Researcher: The target is a HIT domain-containing protein from Cohaesibacter: MSQFTLDPQLGADSLPLLELDLCTLRVMNDATYPWILMVPKQAGLAELIDLSIEDQHRLTDEIRAVSTALQAVTKCDKLNVAALGNMVRQLHIHVIARFEGDAAWPGPVWGKVPAVAYDEMDGNALIADMKRAIMAEL

The starting binder is a nanobody, numbered sequentially along its chain: QVQLQESGGGLVQAGGSLRLSCAVSGIIVSDNVLYWYRQAPGKQRELVAIILISGVRFYADSAKGRFTISRDNTKNTVYLQMDNLKPEDTAVYYCNAKVEGVHYWGQGTQVTVSS

Predicted complex (target, then binder):
Amino acid sequence: MSQFTLDPQLGADSLPLLELDLCTLRVMNDATYPWILMVPKQAGLAELIDLSIEDQHRLTDEIRAVSTALQAVTKCDKLNVAALGNMVRQLHIHVIARFEGDAAWPGPVWGKVPAVAYDEMDGNALIADMKRAIMAEL
Amino acid sequence: QVQLQESGGGLVQAGGSLRLSCAVSGIIVSDNVLYWYRQAPGKQRELVAIILISGVRFYADSAKGRFTISRDNTKNTVYLQMDNLKPEDTAVYYCNAKVEGVHYWGQGTQVTVSS
């Protein structure tokens, strides 16, 4: 039985957040945008359609919980939900809080500005807020 | 009625500091997300800083390390401390609150940084 292992690049780019039934959740280490990474904990996944139909529904439920929590914590103007796998093949879902006038607005966040690592206090505070908010949605 | 009024702008030499204040009425600052935006002539308005209800803060990359957003809940006031100012920081600075999906704006305060 293959074991799930988080892609090293995804691990290097993010901070641990919370473990859900299907996904491991992480905060992208870029303080420019409040940004959650969701990675389904099954080996060998590259595409959403590699999940069973039942787990595709579970993924959608977990995306809803994370999205609702992120909106409540940030009061963002928009959420962006995306899956882009050209650089990192392992299936992962981005949930990003967007604000009018943010560094990439109105475009996607990729390639717009260099990532800015969280300082420890702000990162820990965001993680704590998101844990509470996501748990309230489960 | 939500009202925001900025103050503290002015003329300052490059490398200097200013502290902007935003007096807020009609809402409680600790219960709302507060923002600082800025707009230079002929440019689009850009986000500078955010303070979340919990106190977590976010900054534009141009402001990171130089600007600090904060609030004083007893005075119902939001601040932007701006250090190591540069000529490109010259703009009208706006305080903003988002309440029930609607952004409320102050009148703005001019910051001018001379070289």

Where does it sit?

Modeller: Its CDR2 lies against the target's helical residues T74, D122, A125, L126 and D129 and nearby loops. Its framework meets the target's loop from F99 to D102, while CDR3 reaches the target's K75, C76 and strand residue D77. Every structure and outcome here is computed, with no measured affinity behind it. Each edit is compared with the reference, the best design so far.

Researcher: Does Y59I, in CDR2, help or hurt binding?

Modeller: Neither, by prediction. The tyrosine only grazes the target's A31 and T32, and isoleucine makes no lasting contact, so there seems little to lose. The starting design remains the reference.

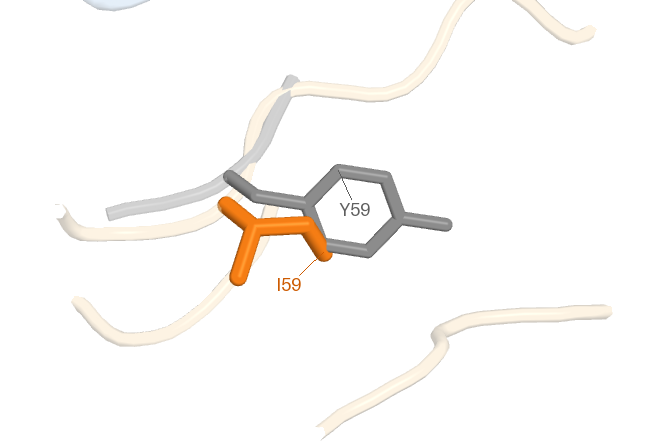
Y59I, with no target residue near enough to draw; close-ups show the old side chain gray, the new one orange and target residues blue. The close-ups each come from a single predicted structure, whose polar contacts are dashed; the text goes by what most predictions agree on, which may be fewer bonds.

Researcher: Would an L52Y variant beat the reference?

Modeller: Probably not; it is predicted to fall far short. This CDR2 leucine rests against the target's T74, and with tyrosine the binder has no reliable placement. The long aromatic side chain may not fit there. We keep leucine.

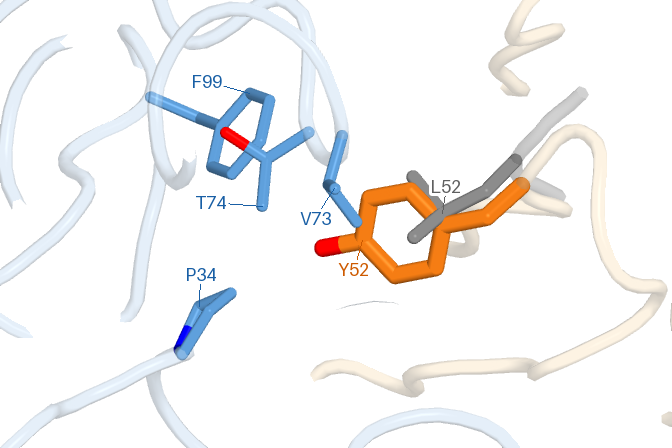
L52Y with the target's P34, V73, T74 and F99.

Researcher: With L34M, would the binder hold on more firmly?

Modeller: No, about as firmly as before in the prediction. Neither side chain at this CDR1 position keeps contact with the target, which plausibly makes a swap between hydrophobic residues harmless. The reference is unchanged.

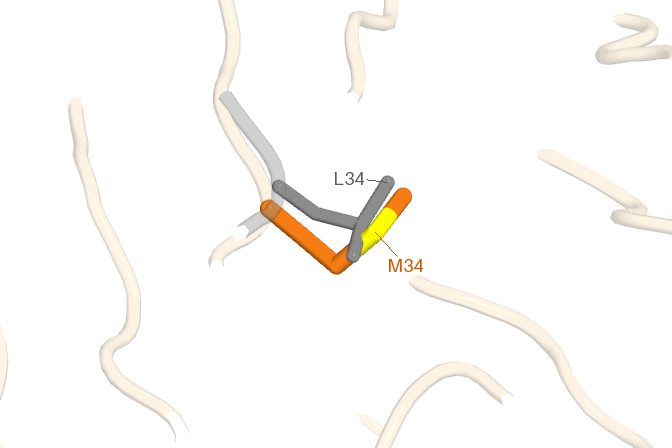
L34M, with no target residue close enough to show.

Researcher: In what direction, if any, would I50V move binding?

Modeller: Downward, as modelled. The CDR2 isoleucine packs against the target's F99, and with valine the binding geometry becomes uncertain. Valine is one carbon smaller and may leave a gap beside that ring. Isoleucine stays.

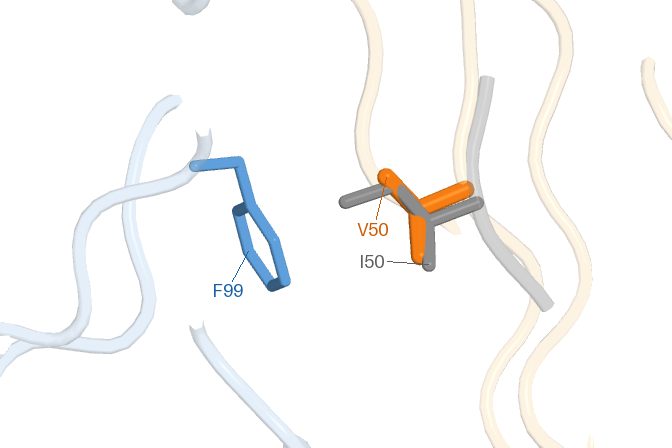
I50V beside the target's F99.

Researcher: Tell me if F58Q compromises binding.

Modeller: Yes, predicted binding is badly compromised. This CDR2 phenylalanine nestles among the target's Y33, P34, Y118 and L126, and the glutamine variant has no dependable docking position. A flexible, polar side chain is presumably a poor substitute in such hydrophobic surroundings, and it is not kept.

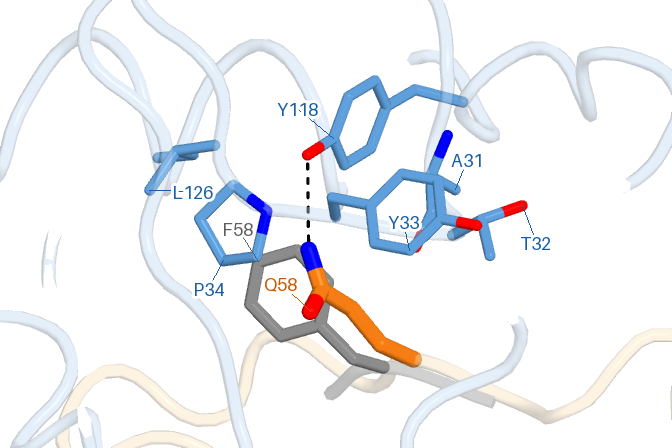
F58Q with the target's A31, T32, Y33, P34, Y118 and L126.

Researcher: Does I53E help or hurt?

Modeller: It helps, according to the prediction. The CDR2 isoleucine merely brushes the target's K75, whereas glutamate forms a salt bridge with it. The binder's R57 also gains packing against the target's D122. Giving the lysine an opposite charge is the likely benefit, and the I53E design becomes the reference.

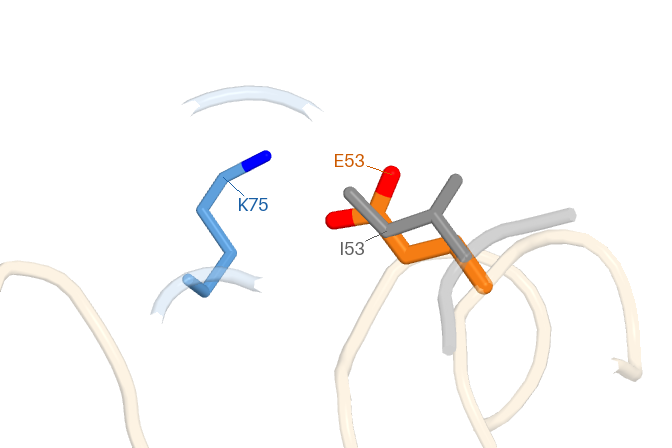
I53E beside the target's K75.

Researcher: If V56H were built on that, would it beat the reference?

Modeller: Probably not; expect much weaker binding. The CDR2 valine sits against the target's helix at A125 and L126, and histidine leaves the complex without a convincing arrangement. Its ring may be too bulky or too polar for that patch. Valine stays.

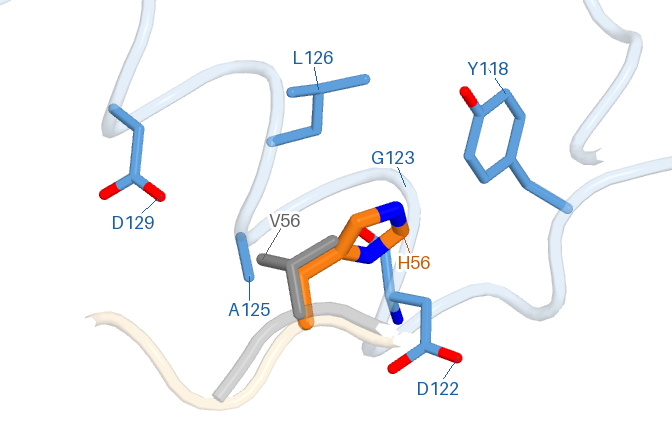
V56H with the target's Y118, D122, G123, A125, L126 and D129.

Researcher: Would Y59H give a firmer hold?

Modeller: No, the predicted hold is about the same. Histidine skims the target's A31 and T32 just as tyrosine does. Together with Y59I, this suggests the side chain contributes little. The reference keeps tyrosine.

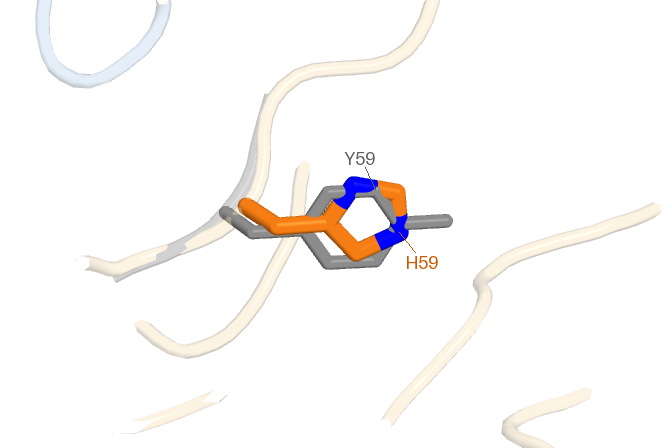
Y59H, with no target residue within drawing range.

Researcher: Which way, if any, does Y35W move binding?

Modeller: Predicted binding stays put. Tyrosine and tryptophan at this CDR1 position both lean on the target's F99, while the binder's F58 loses its packing against the target's A31. The larger ring system seems tolerated but brings no advantage, so the reference stands.

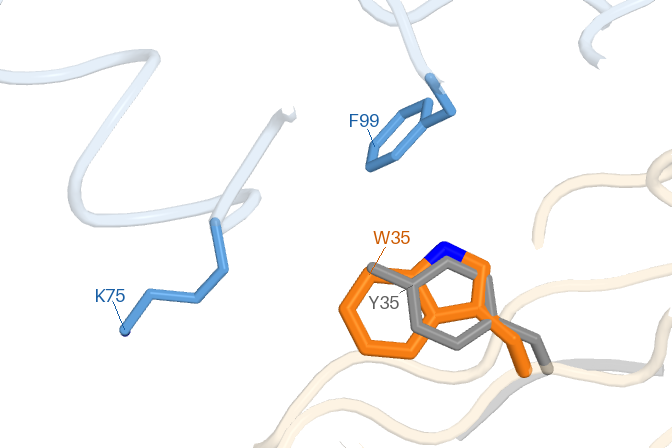
Y35W with the target's K75 and F99.

Researcher: Does K98G compromise binding?

Modeller: Yes, severely, in the model. This CDR3 lysine hydrogen-bonds to the backbone of the target's K75 and C76 and forms a salt bridge with its D77. Glycine has no side chain to do any of that and may also loosen the loop. No trustworthy pose emerges, and lysine stays.

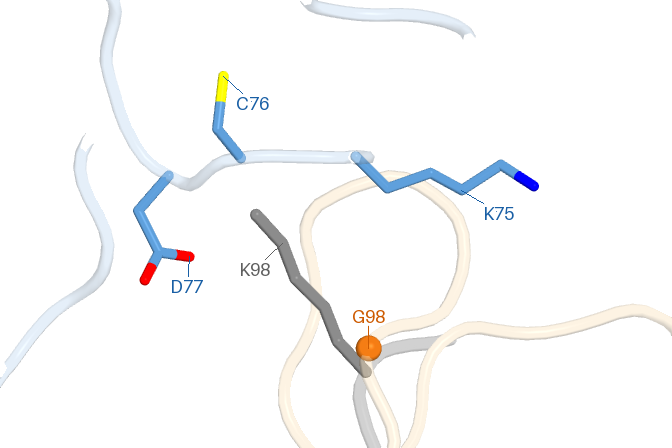
K98G with the target's K75, C76 and D77.

Researcher: Say whether V56L helps or hurts.

Modeller: It is predicted to hurt a great deal. Valine's fit against the target's A125 and L126 gives way to an uncertain placement of the binder. Leucine is hydrophobic too, so polarity cannot explain both this and V56H; limited room is the more likely common cause. We retain valine.

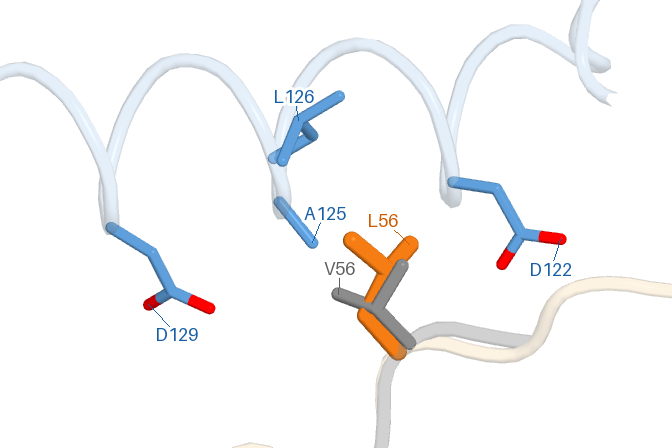
V56L with the target's D122, A125, L126 and D129.

Researcher: Would an R57Q variant outdo the reference?

Modeller: Probably not; its computed binding is far poorer. In the reference, this CDR2 arginine forms salt bridges with the target's D119 and D122 and packs against the latter. With glutamine, shorter and neutral, the model cannot place the binder reliably. The acidic pair appears to need a positive partner, and arginine stays.

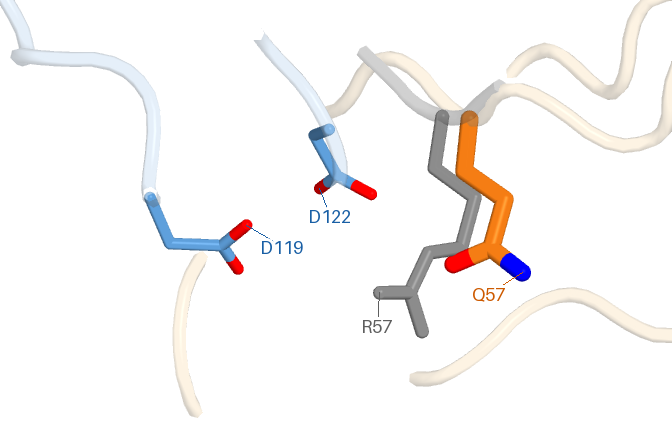
R57Q with the target's D119 and D122.

Researcher: With F58H, is the grip any firmer?

Modeller: No, it is predicted to be less firm. Histidine still packs against the target's A31, P34 and Y118 and adds a hydrogen bond to the A31 backbone, but it loses phenylalanine's contact with the target's Y33 and L126. The new bond apparently does not repay the lost hydrophobic packing. The reference is unchanged.

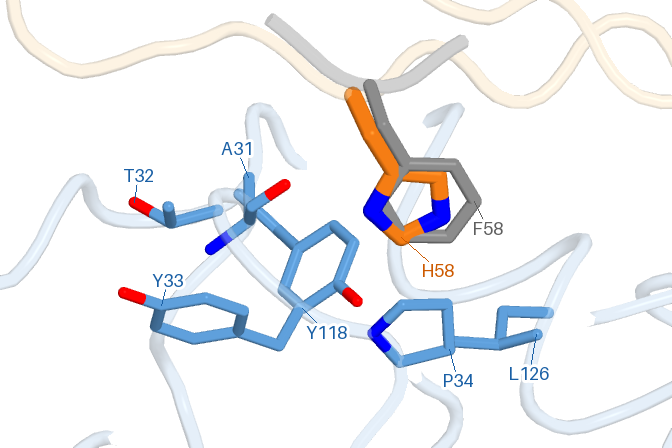
F58H among the target's A31, T32, Y33, P34, Y118 and L126.

Researcher: In what direction would Y35L move binding, if at all?

Modeller: Sharply upward, by prediction. Leucine packs against the target's F99 as tyrosine does, and the binder's H103 in CDR3 gains packing on the target's D77. Those contacts hardly explain so large a gain. Since tryptophan brings no benefit, a smaller aliphatic side chain may let the surfaces settle together better than an aromatic one. Y35L/I53E is now the reference.

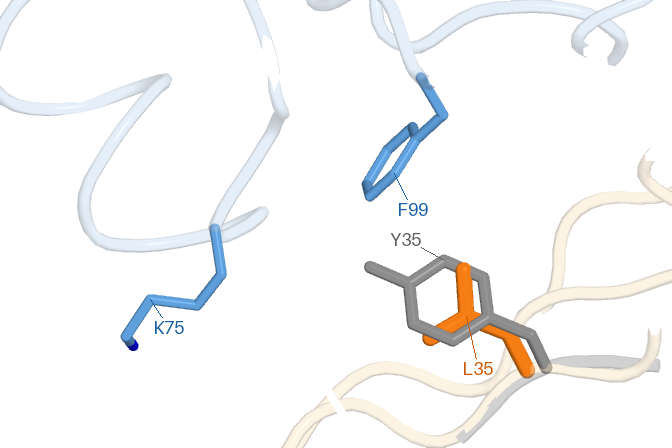
Y35L with the target's K75 and F99.

Researcher: Tell me whether L52I compromises binding.

Modeller: It doesn't; predicted binding strengthens. Leucine packs against the target's T74, while isoleucine only lightly touches its V73, T74 and D129. Nearby, the binder's R57 gains a backbone hydrogen bond with the target's D122, and the binder's Y59 pairs backbone to backbone with the target's A31. In exchange, the binder's F58 loses contact with the target's Y33, and the binder's K64 loses a hydrogen bond to the target's A117 backbone.

Compact isoleucine may let CDR2 seat more closely, which would also fit the result with bulky tyrosine. Y35L/L52I/I53E becomes the reference.

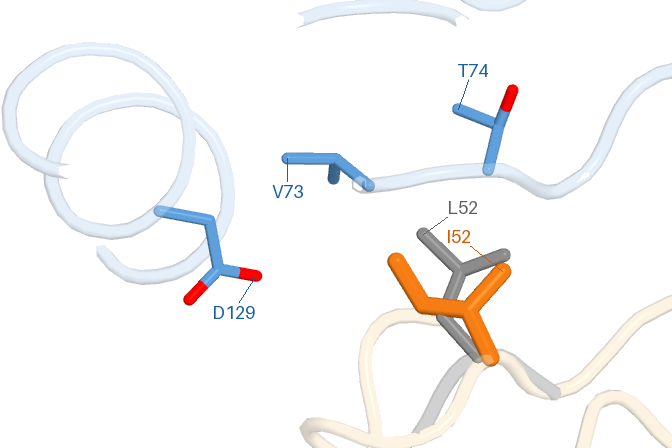
L52I with the target's V73, T74 and D129.

Researcher: Does F58W help or hurt?

Modeller: It hurts greatly, as modelled. Tryptophan keeps phenylalanine's packing against the target's A31, P34, Y118 and L126, reaches its Y33 and hydrogen-bonds to its Y118. However, the backbone hydrogen bonds just gained by the binder's R57 and Y59 disappear. The bigger ring may wedge CDR2 away from the surface despite making more contacts itself. Phenylalanine stays.

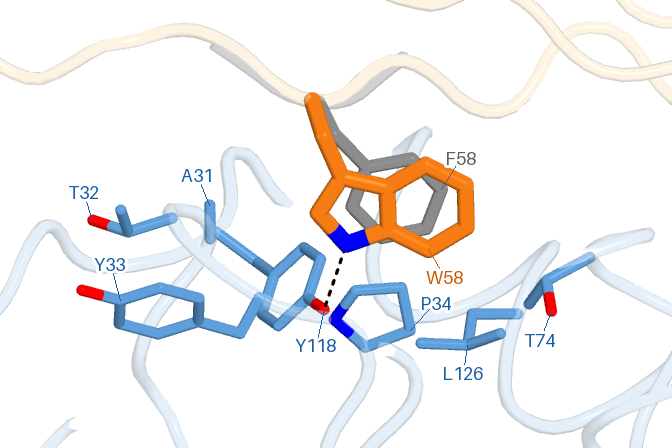
F58W among the target's A31, T32, Y33, P34, T74, Y118 and L126.

Researcher: Which design is best overall?

Modeller: Y35L/L52I/I53E, which has a confidently modelled interface and is predicted to bind far better than the start: QVQLQESGGGLVQAGGSLRLSCAVSGIIVSDNVLLWYRQAPGKQRELVAIIIESGVRFYADSAKGRFTISRDNTKNTVYLQMDNLKPEDTAVYYCNAKVEGVHYWGQGTQVTVSS

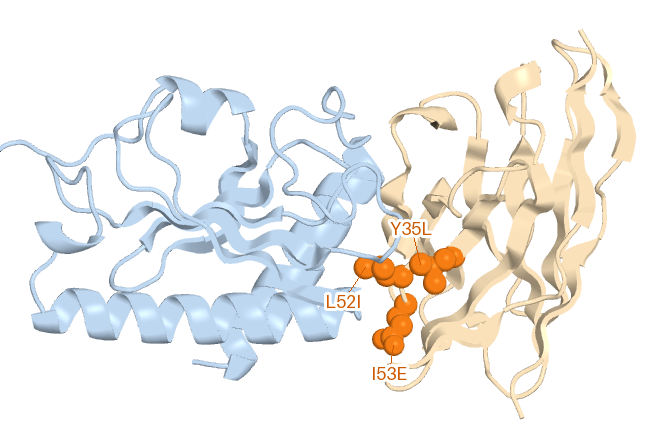
The final complex, with the target pale blue, the binder pale orange and side chains that differ from the start as orange spheres.

Researcher: What does this target want from a binder?

Modeller: The predictions favor matched charges: binder E53 for the target's K75, binder R57 for its D119 and D122, and binder K98 for its D77 and the adjoining backbone. They also favor hydrophobic side chains of closely fitted size: binder L35 and I50 against the target's F99, compact I52 near its T74, small V56 against its A125 and L126, and F58 among its A31, P34, Y118 and L126.

Binder positions 34 and 59 tolerate the swaps tried. The binder's Y37 and L47 hydrogen-bond to the target's E100 and G101 backbone, and its S54 and H103 to the target's D129 and D77, but their importance is untested.

On the binder, the predictions argue against removing the positive charge at 57 or 98, adding bulk at 52 or 56, shortening 50, or making 58 either more polar or larger. An added side-chain contact seems worthwhile only if the surrounding interface stays well seated.